# Substitutions in a minibinder against lumazine synthase

The target was bacterial 6,7-dimethyl-8-ribityllumazine synthase.

Target sequence: MKVETENPLEICFPRKVETLIIQAPYYKEISENLLFGATDYLDTHGIPYDVMDVSGALEIPALLKFIQDAPKQYDAFVVLGCVIRGESYHFEIVCNETMRKIYDLVERYDLALGNGILTVENEQQAKDRSEKQGRNNGREAAIAAMAMLNHKFELCLIK

Starting binder sequence: GERLLRRRELGDNVYQLYRVDDQYVIRRSRRGSSEEEVLKVLDASISLYTAREIFDEVLAEEQ

All structures and binding outcomes described here were computed rather than measured.

## R3E

R3, in the binder's first strand, formed a salt bridge with target D53. With R3E, the complex was predicted to be less stable, so the starting design remained the template, the best design so far on which each variant was built. The variant could not be placed reliably on the target. Reversing the charge probably turned attraction to D53 into repulsion.

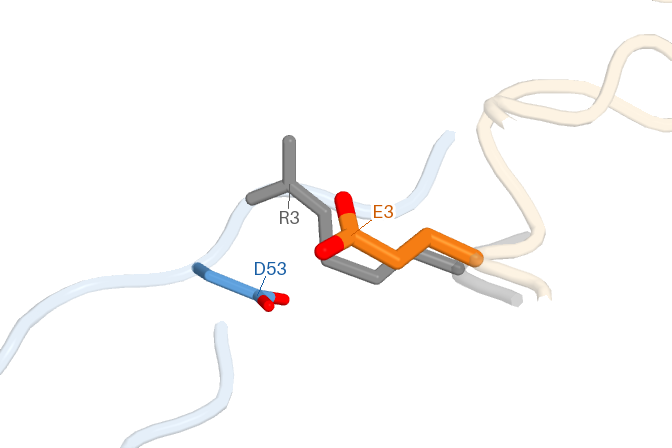
Binder R3E beside target D53, with the old side chain in gray, the new one in orange and the target in blue. These views use one predicted model apiece and draw its polar contacts as dashes; a bond that most other predictions lack is treated as absent in the text.

## R7F and R8F

In the same strand, binder R7 lay against target D43 and Y49, forming a salt bridge with D43 and a backbone hydrogen bond with Y49. Binder R8 formed salt bridges with target E18 and D50, rested on P48 and hydrogen-bonded to the Y49 backbone. Together, R7F and R8F yielded a looser predicted binder. No dependable binding geometry emerged, plausibly because phenylalanine cannot pair with carboxylates, although the substitutions' effects could not be separated.

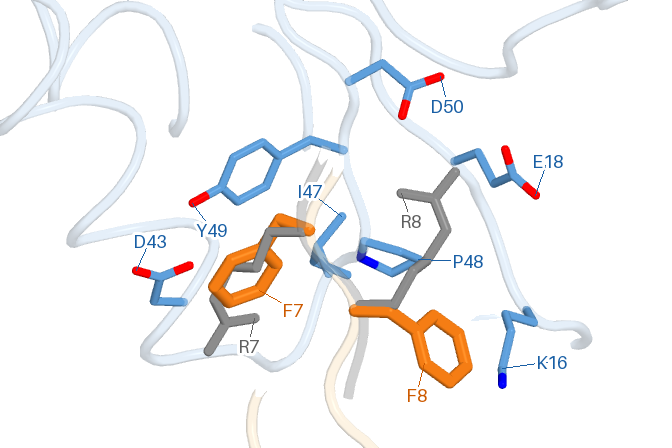
R7F and R8F overlaid on the template's pose, near target E18, D43, P48, Y49 and D50.

## L4Q and R7D

Binder L4 leaned on target Y49, while binder R7 paired with target D43. After L4Q and R7D, the predicted affinity was lower. The binder's position became uncertain. Aspartate may have repelled D43, and glutamine may have suited the tyrosine ring less well than leucine.

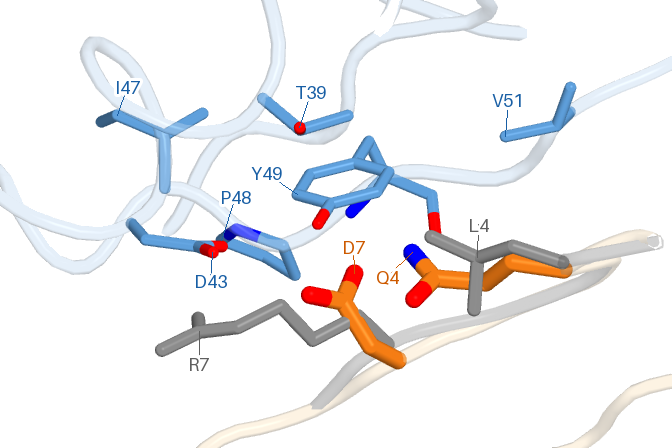
L4Q and R7D overlaid on the template's pose, near target T39, D43 and Y49.

## R7A

R7A removed most of the binder side chain that met target D43 and Y49. The resulting complex was predicted to be less stable, and its arrangement was unresolved. Since alanine can still form backbone hydrogen bonds, the result suggested that the arginine side chain itself mattered.

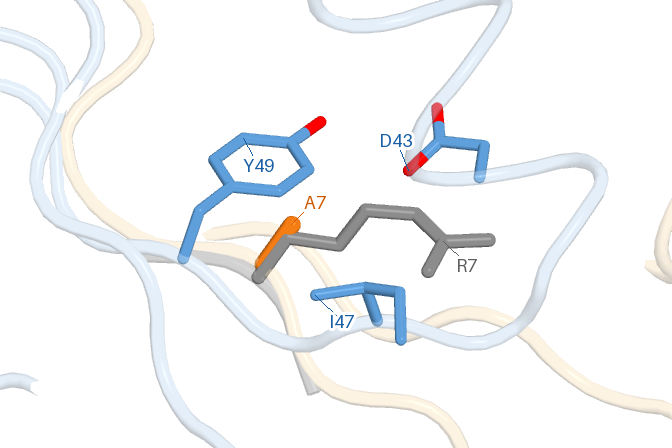
R7A with target D43, I47 and Y49.

## R8W

Binder R8 paired with target E18 and D50, but also lay near the like charge of target K72. Applied to the template, R8W yielded a looser predicted binder with no well-defined placement. Any relief from repulsion was apparently outweighed by the lost salt bridges or the bulk of tryptophan.

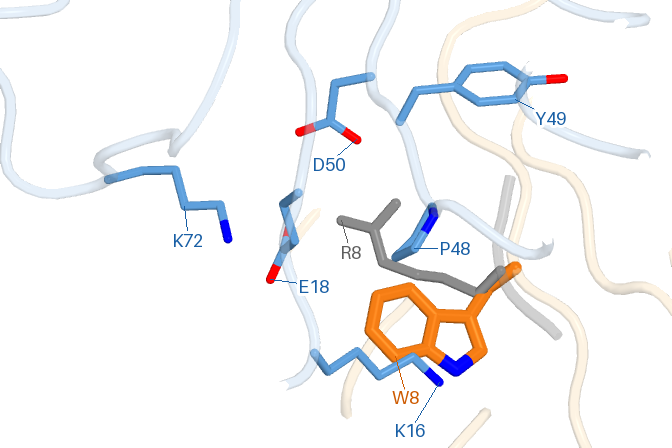
R8W with target E18, P48, D50 and K72.

## R8G and E9L

Next to R8 and its salt bridges, binder E9 only grazed target D43 and G46. After R8G and E9L, the computed affinity was lower. The new contacts could not be assigned. Glycine removed the charged side chain and may have made the strand more flexible, but the share due to E9L was unknown.

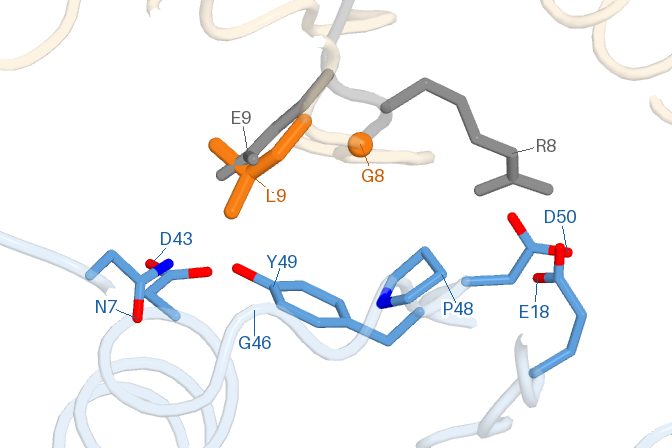
R8G and E9L with target E18, D43, G46 and D50.

## L5F

Binder L5 met target V51 through a hydrogen bond between their backbones. Once the binder acquired L5F, the complex was expected to be less stable. No trustworthy bound structure was obtained, so contacts could not explain the loss; the larger ring may simply have fitted poorly.

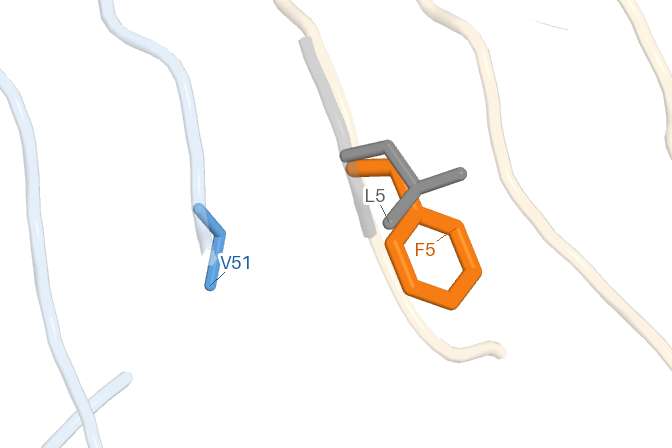
L5F beside target V51.

## R7I

R7I placed a branched hydrocarbon where binder R7 had contacted target D43 and Y49. The substitution gave a looser predicted binder, whose orientation was uncertain. Isoleucine generally suits strands, but its side chain offers no polar partner for D43, a likely reason for the decline.

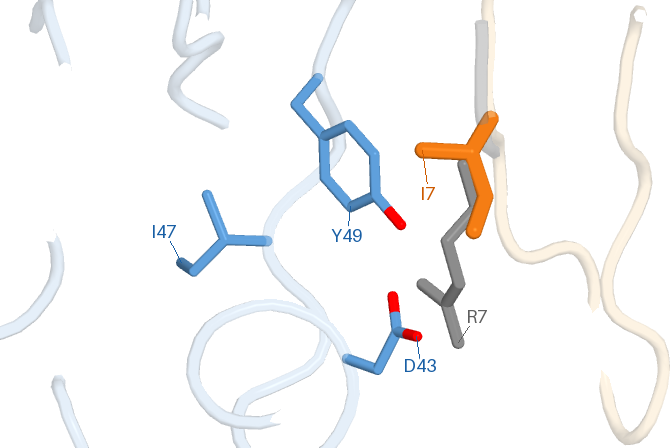
R7I overlaid on the template's pose, near target D43, I47 and Y49.

## R7H and R31K

Binder R7 held the salt bridge to target D43, whereas binder R31 sat in a loop without persistent target contact. After R7H and R31K, the predicted affinity was about the same, and neither substitution was kept.

H7 hydrogen-bonded to target D43 and Y49 while preserving the backbone bond and packing with Y49. Hydrogen bonding therefore seemed able to stand in for the salt bridge, assuming R31K contributed little.

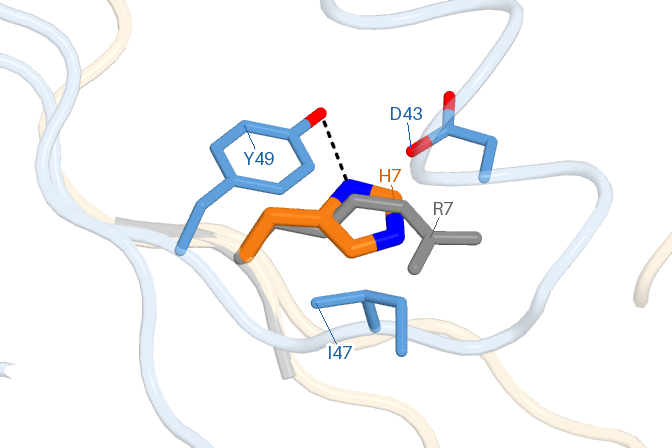
R7H with target D43, I47 and Y49.

## L5R

L5R introduced a positive charge where binder L5 had contributed a backbone hydrogen bond to target V51. With this substitution, the complex was predicted to be far more stable, and the variant became the template.

R5 retained the backbone bond and added a salt bridge to target D53. Elsewhere, the binder's own Y49, in its helix, came to rest against target M52. The gain probably arose because arginine could reach an acidic partner that neither leucine nor phenylalanine could pair with, perhaps aided by the new helix contact.

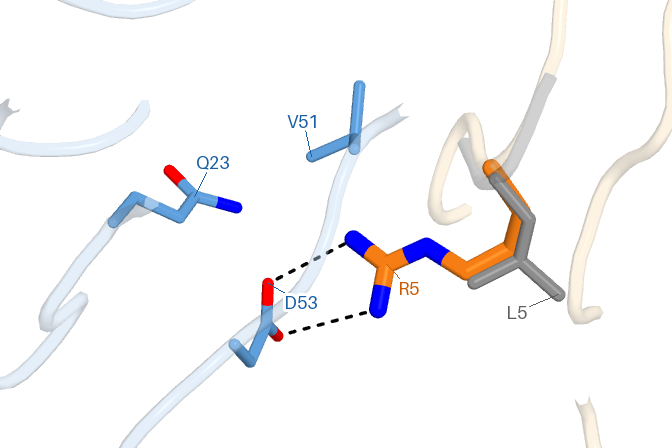
L5R with target Q23, V51 and D53.

## R3I and L4N

In the new template, binder R3 only brushed target D53, and binder L4 still lay against target Y49. After R3I and L4N, the predicted affinity was far lower, and no reliable complex emerged. Losing hydrophobic packing at position 4 was a plausible cause, though removing the charge at position 3 may also have mattered.

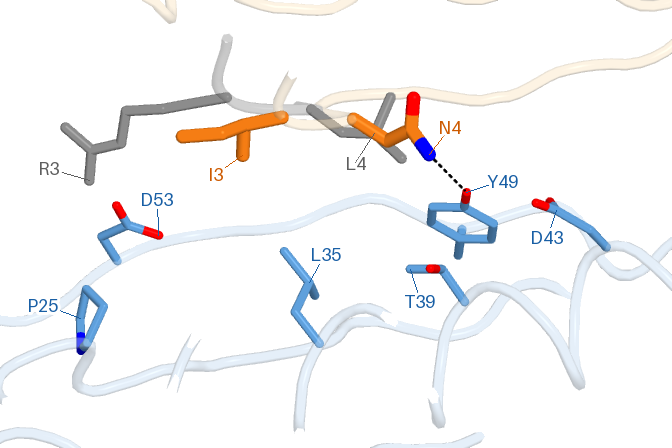
R3I and L4N with target L35, Y49 and D53.

## L4I and R52F

Binder L4 touched target Y49, and R52 in the binder's helix formed a salt bridge with target D50 in this template. L4I and R52F together yielded a tighter predicted binder, and both were carried forward with L5R.

I4 contacted target L35 as well as Y49, suggesting that its branched shape fitted this hydrophobic patch better. F52 lay against target D50, trading the salt bridge for packing. Neither substitution was tested alone, so neither could be given the credit.

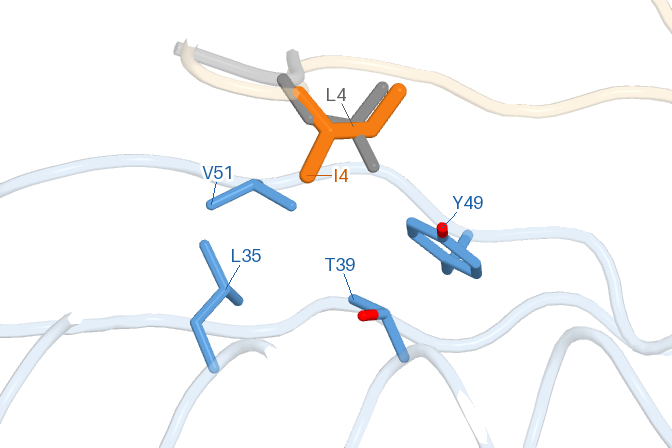
L4I with target L35, T39, Y49 and V51.

## R6M and E9L

Binder R6 formed a salt bridge with target D50, and binder E9 now rested on target G46. With R6M and E9L, the complex was predicted to be far less stable, and its geometry was unsettled. Losing the charge at position 6 may have been especially costly once binder R52 was gone, but E9L could also have contributed.

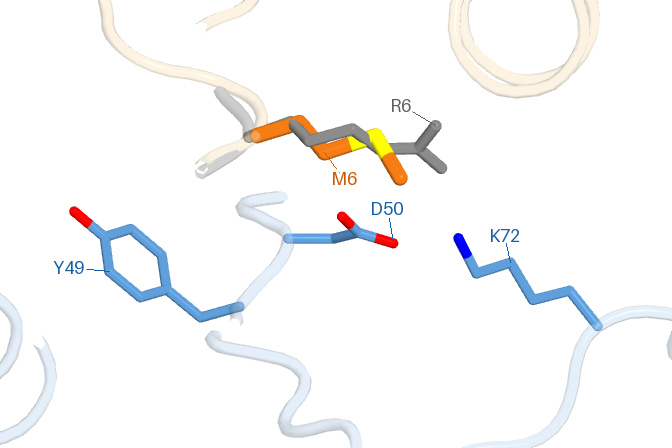
R6M with target Y49, D50 and K72.

## I4R and E9D

Binder I4 sat against target L35 and Y49, and binder E9 against target G46. Applying I4R and E9D produced a looser predicted binder.

R4 gained a salt bridge to target D43 and a hydrogen bond to target Y49, but lost the hydrophobic packing. The shorter D9 only skimmed target K16 and G46. The new polar contacts apparently did not repay the packing lost at these positions.

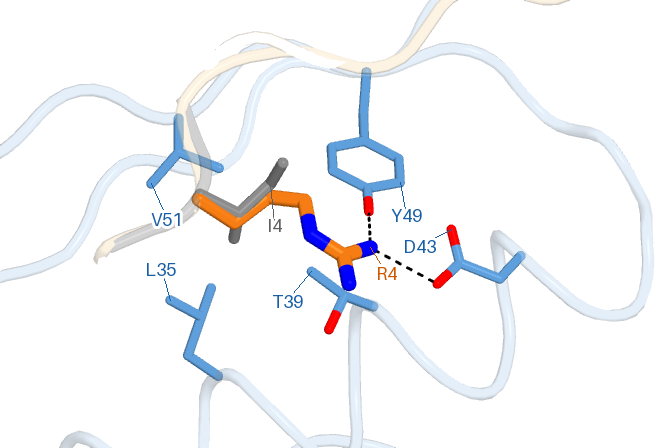
I4R with target L35, D43 and Y49.

## R5I

Binder R5 combined a backbone bond to target V51 with a salt bridge to target D53. After R5I, the computed affinity was lower.

I5 kept only the backbone bond, and binder Y49 lost its contact with target M52. Binder R3 took over the pairing with D53, evidently without making up the difference. This supported the inference that position 5 was the better place from which to engage D53.

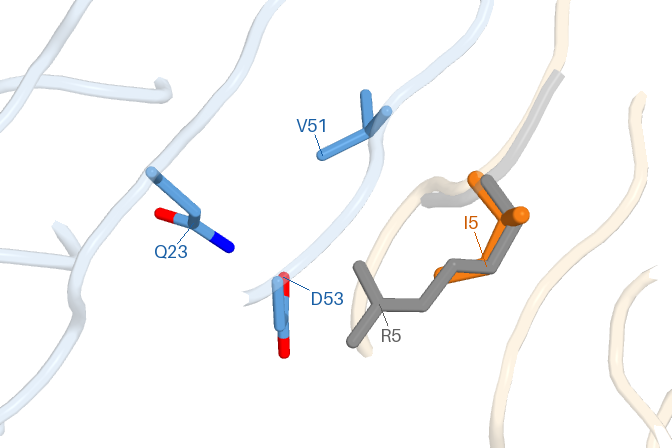
R5I with target Q23, V51 and D53.

## R7A and Y49I

Binder R7 engaged target D43 and Y49, while the binder's helical Y49 touched target M52. With R7A and Y49I in the binder, the complex was predicted to be far less stable.

A7 kept its backbone bond and packing with target Y49 but no longer reached D43. Binder I49 made no lasting target contact, and binder R6 now lay near the like charge of target K72. R7A had already been unfavorable in the starting design, and losing the helix contact may have compounded the damage.

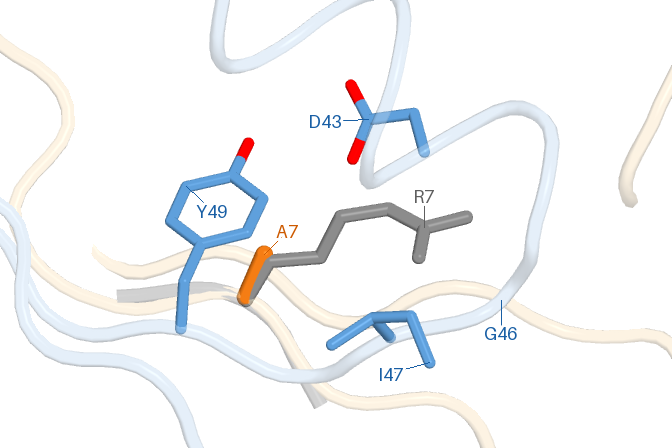
R7A with target D43, G46, I47 and Y49.

## L4I, L5R and R52F together

The best design carried L4I, L5R and R52F. It was predicted to bind far better than the starting design, with a confidently modelled interface.

Final binder sequence: GERIRRRRELGDNVYQLYRVDDQYVIRRSRRGSSEEEVLKVLDASISLYTAFEIFDEVLAEEQ

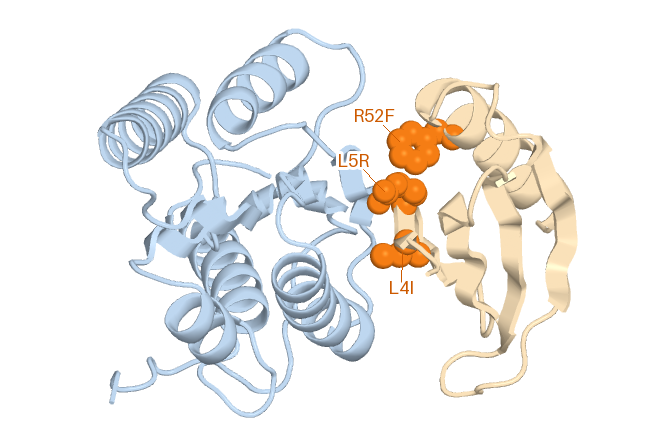
The whole final complex, with the target in pale blue, the binder in pale orange and the L4I, L5R and R52F side chains as orange spheres.

## What the target wants from a binder

The predictions favored a binder strand whose backbone paired with target V51 and Y49 through positions 5 and 7, and whose side chains met the surrounding acidic residues. Arginine served at binder position 5 for target D53, at 6 for D50, at 7 for D43, and at 8 for E18 and D50. Histidine appeared to be an acceptable alternative at position 7.

The favored design also placed a hydrophobic isoleucine at position 4 against target L35 and Y49, and aromatic residues at helix positions 49 and 52 against target M52 and D50, respectively. The evidence for binder positions 4, 6, 49 and 52 was less certain, since they were only changed alongside other residues.

The predictions argued against acidic side chains facing target D43 or D53, polar residues at binder position 4, and nonpolar replacements for the arginines at positions 5 through 8.